The target is a putative ribosomal RNA large subunit methyltransferase H from Archaea.

Target sequence: MIKIAALGKIRDPHIKAVFEEYVKRLKTSIARVEIETVKDGKRLLKRLKKEDLVVVLDREGSCLSSVELAGFIREHMLTRDILFIIGGPEGLDEDLLKRADHRLSLSKMTFTSQMTCLILIEQLYRAFTIIKGGSYHR

Starting nanobody sequence: QVQLVETGGGLVQPGGSLKLSCAASGSTFRIGLAGWYRQAPGKQRELVATMFGDGSTYSEDSVKGRFTISRDNAKNTVYLQMNSLKPEDTAVYYCNARLDDPDGRPYWGQGTQVTVSS

The two are predicted to dock like this:
């Protein structure tokens, strides 16, 4: 299972429409995907299961290629729930960072949380097409 | 209680074939995401094949062209067809699966031994 927890809401209707299209592609094709907006990281931290594979999105994290992200998902998707956490304007709670099993960077550049959500969901779709041998990834 | 039961392991000569079965019991939900893993003596457990909920499949490079994962929804069973077996395929083979239930938690079978020996 793939879970996405965002500490911010997608407000732009165009970003939301494209995001929802990729969510639909994922759910139709491959995997159970759950997405939620959370108010604060402390409440999210209390709900985390010990067996969750927690990945925080952080500019200072490891910058993976699309192929490397696909490999990471293939390795864990059957046996673990992979939870991606996207921080809000104030960043991530220190206790969430300590809980994280991995810190992932989408880029050295800074993106809004809305754009981060969109880029992440597109890269997740791409990762599954790589795993399955589809033509979306070139 | 949900249980995954693997069958079909055994001793086979190099170049031979085996078909493993993984049957889900104790639930009315179908197998969704499923995979076969293997663990050779002294080695880490490794993924060999995956079945996605939409019926698409993936076999890892080490077994591509030789191993094929498939399913029978009526029997709630996932299979691993193993052809052109080599001594290096000797391992305990484990089924892992998530059912299409609300929780979607993964289950492991107990494993079945495959031995390829001349």
């Amino acid at each position: 299972m793939i879970k996405i927890a965002a500490l911010g809401k997608i407000r732009d209707p165009h970003i939301k429409a494209v995001f929802e299209e990729y969510v639909k592609r994922l759910k139709t094709s491959i995997a159970r995907v759950e997405i939620e907006t959370v108010k604060d990281g402390k409440r999210l931290l209390k709900r985390l299961k010990k067996e969750d594979l927690v990945v925080v999105l952080d500019r200072e994290g490891s910058c993976l290629s699309s192929v490397e992200l696909a490999g990471f998902i293939r390795e864990h998707m059957l046996t673990r729930d992979i939870l991606f956490i996207i921080g809000g304007p104030e960043g991530l709670d220190e206790d969430l960072l300590k809980r994280a099993d991995h810190r992932l960077s989408l880029s050295k550049m800074t993106f809004t949380s809305q754009m981060t959500c969109l880029i992440l969901i597109e890269q997740l779709y791409r990762a599954f097409t790589i795993i399955k041998g589809g033509s979306y990834h070139r | 209680q949900v249980q995954l039961v693997e069958t079909g392991g055994g001793l086979v000569q190099p170049g031979g074939s085996l078909k493993l079965s993984c049957a889900a019991s104790g639930s009315t939900f179908r197998i969704g995401l499923a995979g076969w893993y293997r663990q050779a003596p002294g080695k880490q457990r490794e993924l060999v094949a995956t079945m996605f909920g939409d019926g698409s499949t993936y076999s890892e490079d080490s077994v591509k062209g030789r191993f094929t994962i498939s399913r029978d929804n009526a029997k709630n069973t996932v299979y691993l067809q193993m052809n052109s077996l080599k001594p290096e395929d000797t391992a305990v083979y484990y089924c892992n699966a998530r059912l299409d239930d609300p929780d979607g938690r993964p289950y492991w079978g107990q494993g079945t031994q495959v031995t390829v020996s001349s």

All structures and binding outcomes described here are computational predictions, and none has been measured in an experiment.

The first variant, Gly35Thr/Tyr58Leu, gives a large predicted loss in binding. In the starting nanobody, Gly35 of CDR1 lies at the edge of target Leu78, and Tyr58 of CDR2 rests against target Arg74 and Ile131. The variant cannot be placed reliably on the target. Threonine may crowd a tight space, or leucine may cover less surface than the ring, but the two effects cannot be separated.

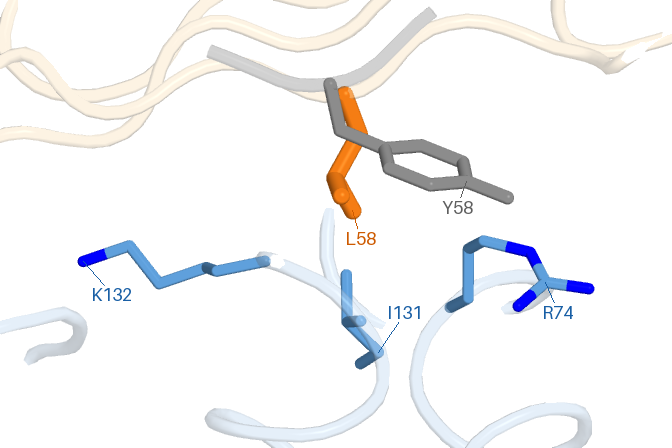
Tyr58Leu overlaid on the earlier pose near target Arg74, Ile131 and Lys132, with the old side chain gray, the new one orange and target residues blue. Dashes in these pictures mark polar contacts in a single prediction; a bond that most other predictions lack is treated as absent in the text.

Ala34Phe, also made on the starting design, reduces predicted binding. The CDR1 alanine only grazes target Leu78, and with phenylalanine no dependable binding mode emerges. A bulky ring here may disturb the nanobody's own packing.

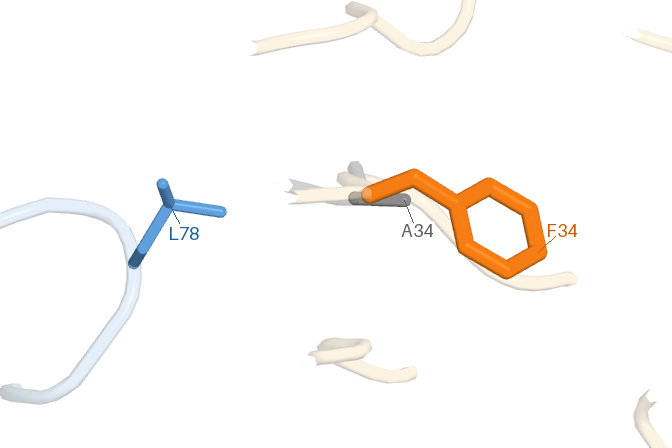
Ala34Phe beside target Leu78.

With Asn96Asp, the predicted loss is large. This CDR3 asparagine makes only glancing contact with target Leu78 and Thr79, yet replacing it leaves the complex uncertain. Because aspartate is almost the same size, a likely cause is the cost of shielding a charge from water.

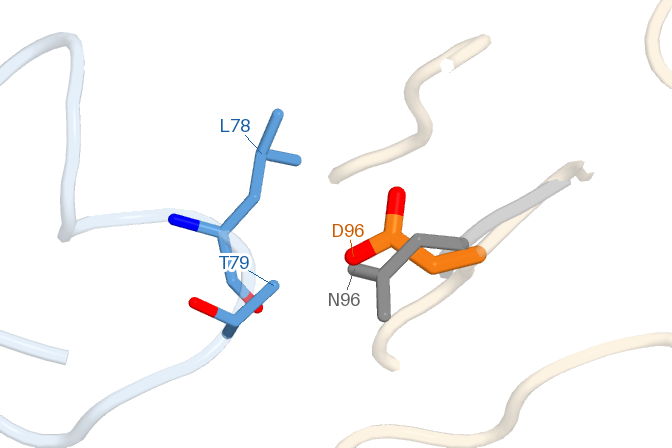
Asn96Asp overlaid on the earlier pose near target Leu78 and Thr79.

Arg98Asn/Pro102Tyr sharply reduces predicted binding. In CDR3, Arg98 hydrogen-bonds to the backbone of target Met77, Leu78 and Arg80 and forms a salt bridge with target Asp81, while the backbone of binder Pro102 bonds to target Arg32. The variant has no well-defined placement. Asparagine lacks the reach and charge that suit arginine to this helix end, although the tyrosine may share the blame.

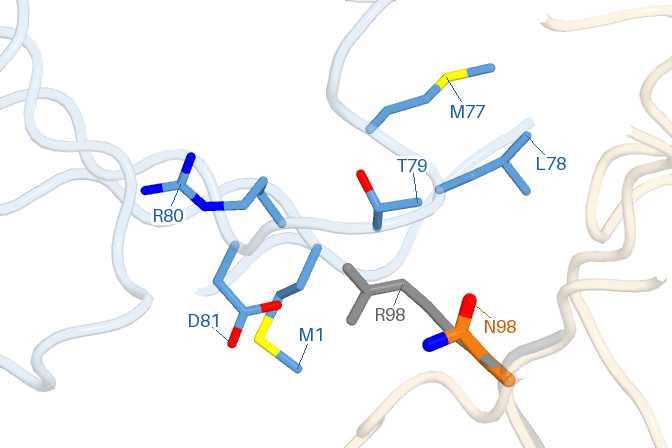
Arg98Asn overlaid on the earlier pose near target Met77, Leu78, Arg80 and Asp81.

Gly104Phe brings a predicted gain and becomes the working design. Where the CDR3 glycine hardly reached target Arg32, phenylalanine lies against both that residue and target Met1. Binder Asp100 also gains a salt bridge with Arg32. The added surface and a less flexible loop could both contribute.

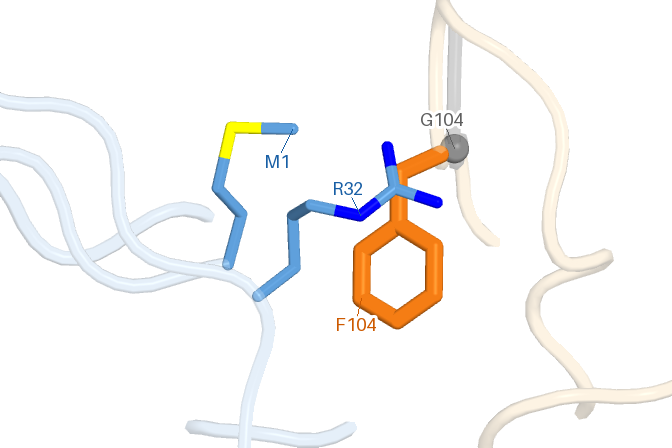
Gly104Phe with target Met1 and Arg32.

On this background, Tyr58His/Asn96Asp/Asp100Glu causes a large predicted loss. The replaced residues met the target at Arg74 and Ile131, lightly at Leu78 and Thr79, and through the Arg32 salt bridge, respectively. No trustworthy arrangement is found for the variant. Asn96Asp was damaging alone, so little can be concluded about its companions.

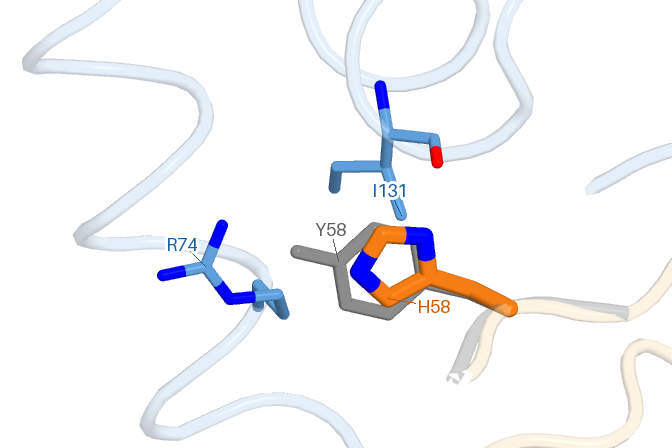
Tyr58His overlaid on the earlier pose near target Arg74 and Ile131.

Predicted binding is improved by Gly53Pro/Pro102Arg/Phe104Asn, and all three replacements are carried forward. In CDR2, Gly53 had no stable partner, whereas Pro53 meets target Ile30, as binder Phe52 now does too. Position 102 remains peripheral, and Asn104 keeps the contacts with target Met1 and Arg32, so these do not require a ring. Binder Leu47 loses contact with target Leu78. Proline may hold CDR2 in a useful shape, but its contribution is not isolated.

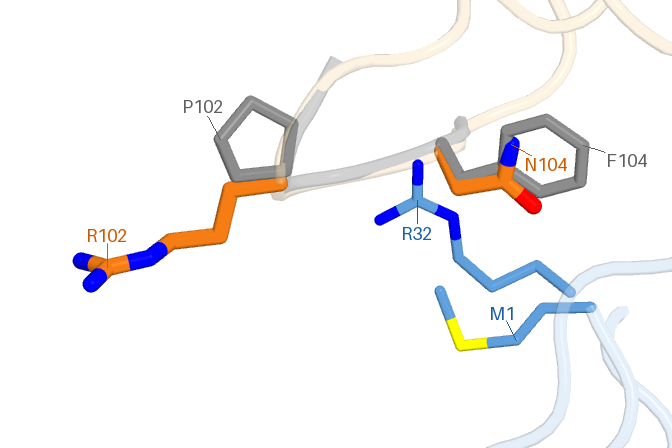
Phe104Asn and Pro102Arg with target Met1 and Arg32.

Phe52Tyr/Pro53Ser/Asn104Ser yields a predicted loss. Tyr52 keeps target Ile30, Met77 and Ile131 but gives up Phe128 and Lys132, suggesting that a hydroxyl fits this largely nonpolar patch poorly. Ser53 exchanges packing on target Ile30 for a hydrogen bond between backbones, and Ser104 only brushes target Met1 and Arg32. Hydrogen bonds from binder Ser56 to target Lys132 and from binder Tyr58 to target Arg74 also disappear.

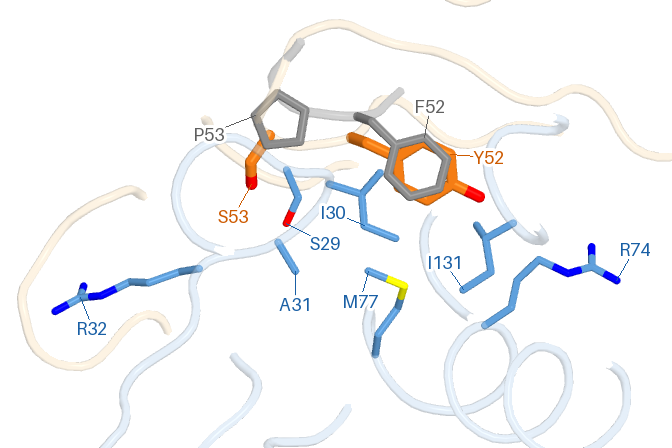
Phe52Tyr and Pro53Ser among target Ser29, Ile30, Met77 and Ile131.

Arg102Asp leaves predicted binding essentially unchanged and is not adopted. The arginine skims target Met1, Arg32 and Glu34, while the aspartate makes a backbone hydrogen bond to Arg32. Tolerance of a charge reversal suggests that this side chain stays mostly in water.

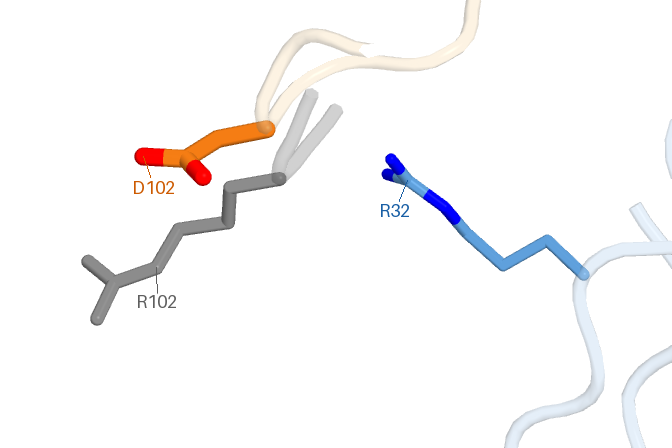
Arg102Asp next to target Arg32.

Thr50Val/Ser56Lys produces a predicted gain, and both CDR2 replacements enter the working design. Thr50 touched target Leu78, and valine reaches Met77 as well, plausibly because a methyl suits these nonpolar neighbours better than a hydroxyl. Lys56 stays against target Lys132 but loses the serine's hydrogen bond, which offers no obvious benefit. Elsewhere, binder Leu47 gains target Arg74, binder Phe52 and Pro53 trade target Ile30 for Ser29 and Thr28 respectively, and binder Asp100 loses its salt bridge. Neither replacement can be credited alone.

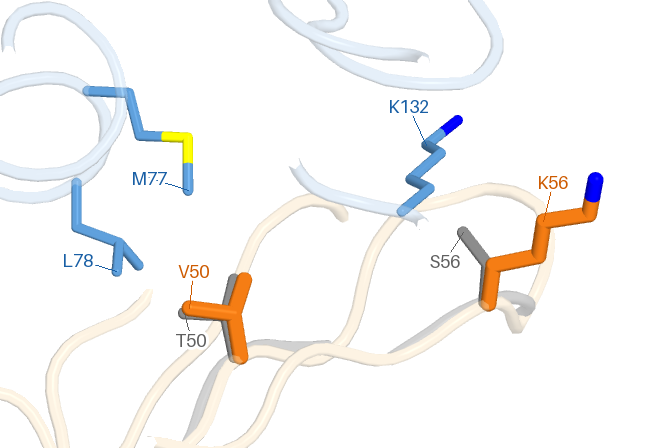
Thr50Val and Ser56Lys with target Met77, Leu78 and Lys132.

Asn96Asp, made on the new working design, again gives a large predicted loss. The asparagine now sits against target Leu78, and the aspartate variant has no reliable docking geometry. The intervening changes have apparently not made this site hospitable to a negative charge.

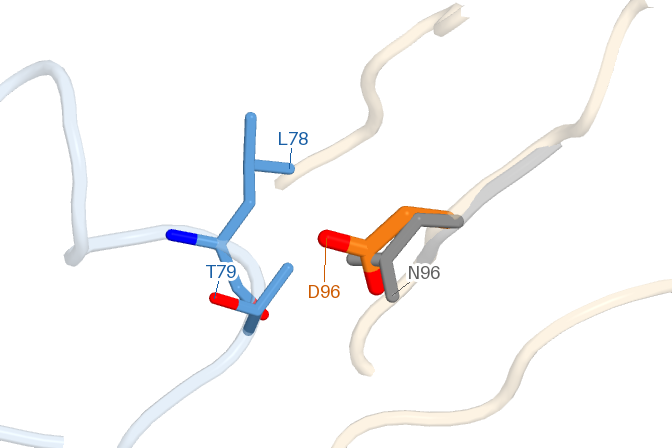
Asn96Asp overlaid on the working design's pose beside target Leu78 and Thr79.

With Tyr58Trp, predicted binding is about the same, and tyrosine stays. Tryptophan covers the same target residues, Arg74 and Ile131, without the hydrogen bond to Arg74. Nearby contacts shift, with binder Phe52 returning to target Ile30 and binder Pro53 leaving target Thr28 and Ser29. A broad aromatic face may matter more here than the hydroxyl.

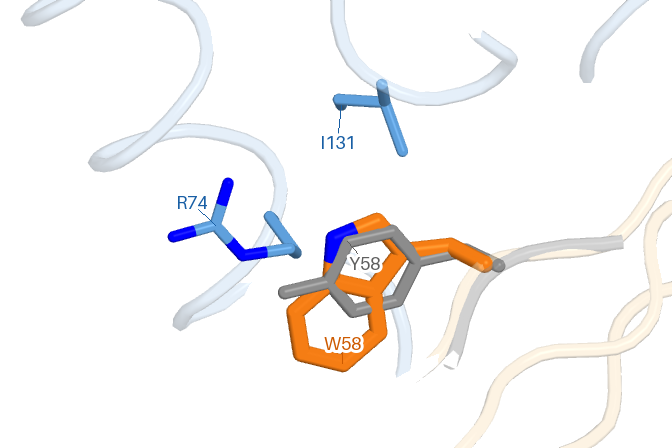
Tyr58Trp against target Arg74 and Ile131.

Leu33Phe/Phe52His greatly reduces predicted binding. Leu33 of CDR1 contacts target Met77 and Leu78, while binder Phe52 spans target Ser29, Met77, Phe128, Ile131 and Lys132. The variant's position on the target is uncertain. Crowding at 33, a smaller and more polar ring at 52, or both could disrupt this hydrophobic centre.

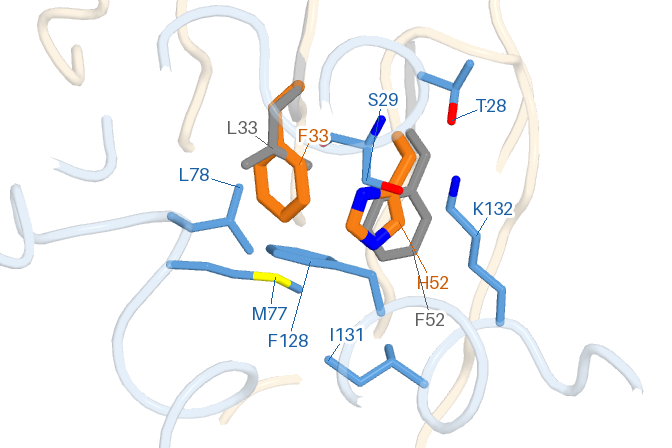
Phe52His and Leu33Phe overlaid on the earlier pose near target Met77, Leu78, Phe128 and Ile131.

Asn96Lys results in a large predicted loss. Lysine adds target Thr79 to the existing Leu78 contact, but binder Arg98 loses its hydrogen bond to the Leu78 backbone and binder Pro106 parts from Thr79. Since aspartate also fares badly, the position seems to need a compact, uncharged residue.

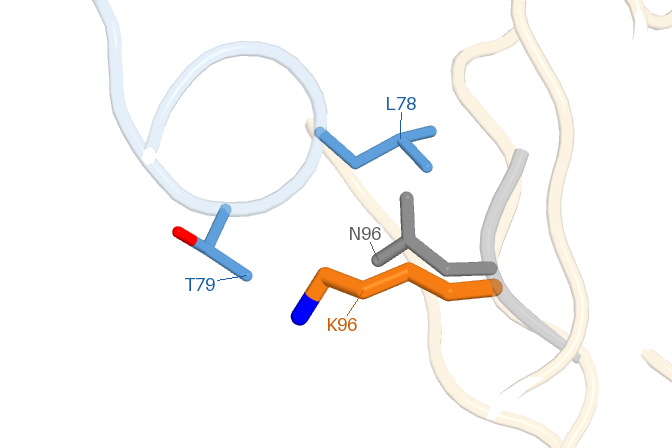
Asn96Lys beside target Leu78 and Thr79.

For Leu33Thr/Pro53Gln/Tyr58Met, predicted binding is reduced. Gln53 gives up target Thr28 but lies along Ser29, Ile30 and Ala31 and bonds to the Ser29 backbone. Meanwhile, Thr33 loses close packing on target Met77 and Leu78, Met58 leaves target Arg74 and scarcely reaches Ile131, and binder Arg98 loses its bond to Met77. New contacts at the rim apparently do not repay these losses.

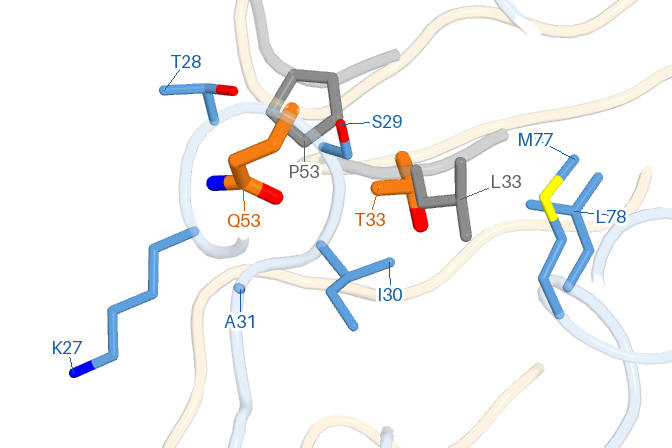
Pro53Gln and Leu33Thr with target Ser29, Ile30, Ala31, Met77 and Leu78.

Leu33Ile/Asn104Ser/Pro106Lys gives a predicted loss. Isoleucine retains target Leu78 but not Met77, Ser104 keeps target Arg32, and Lys106 adds target Arg80 to the proline's contact with Thr79. Binder Arg98 loses its bond to the Leu78 backbone. Altered branching at 33 or a looser CDR3 without proline could be responsible.

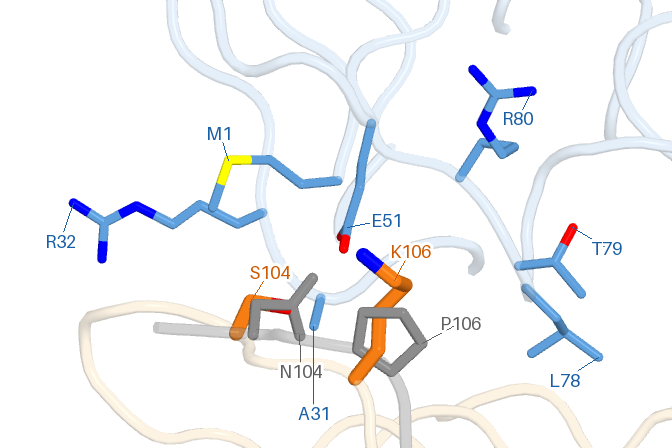
Pro106Lys and Asn104Ser near target Arg32, Thr79 and Arg80.

The best design overall carries Thr50Val/Gly53Pro/Ser56Lys/Pro102Arg/Gly104Asn. It shows a large predicted gain over the start and has a confidently modelled interface.

Final nanobody sequence: QVQLVETGGGLVQPGGSLKLSCAASGSTFRIGLAGWYRQAPGKQRELVAVMFPDGKTYSEDSVKGRFTISRDNAKNTVYLQMNSLKPEDTAVYYCNARLDDRDNRPYWGQGTQVTVSS

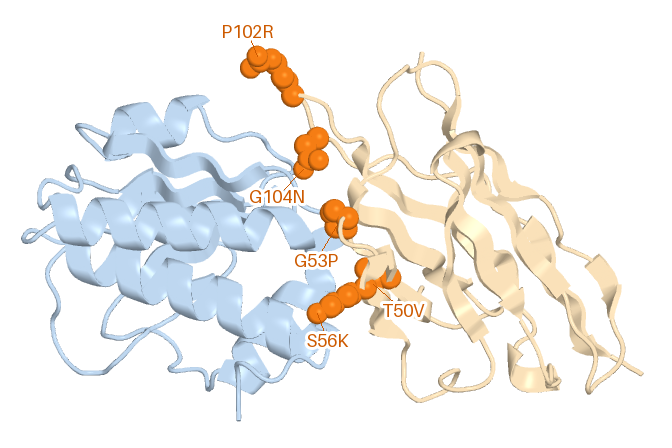
The whole final complex, with the target pale blue, the binder pale orange and side chains that differ from the start as orange spheres.

The predictions favor a binder that surrounds target Met77, Leu78 and Thr79 with closely fitting, mostly nonpolar side chains, here Leu33, Val50, Pro106 and framework Tyr37 and Trp108. Beside them, they favor a small neutral residue at binder position 96 and an arginine at 98 that reaches the target backbone and Asp81. Binder position 52 is best served by phenylalanine against target Met77, Phe128 and Ile131, and position 58 by tyrosine or tryptophan over target Arg74 and Ile131. Binder Asp54 and Glu60 flank this core with salt bridges to target Lys132 and Arg74, though neither was varied.

At the binder's rim, proline is compatible with position 53, position 102 accepts either charge, and both phenylalanine and asparagine at 104 reach target Arg32. The clearest things to avoid are a charge at 96 and a bulky ring at 34. Evidence from combined replacements also argues against polar rings at 52, reshaping Leu33, and any change that costs Arg98 its hydrogen bonds to the target backbone.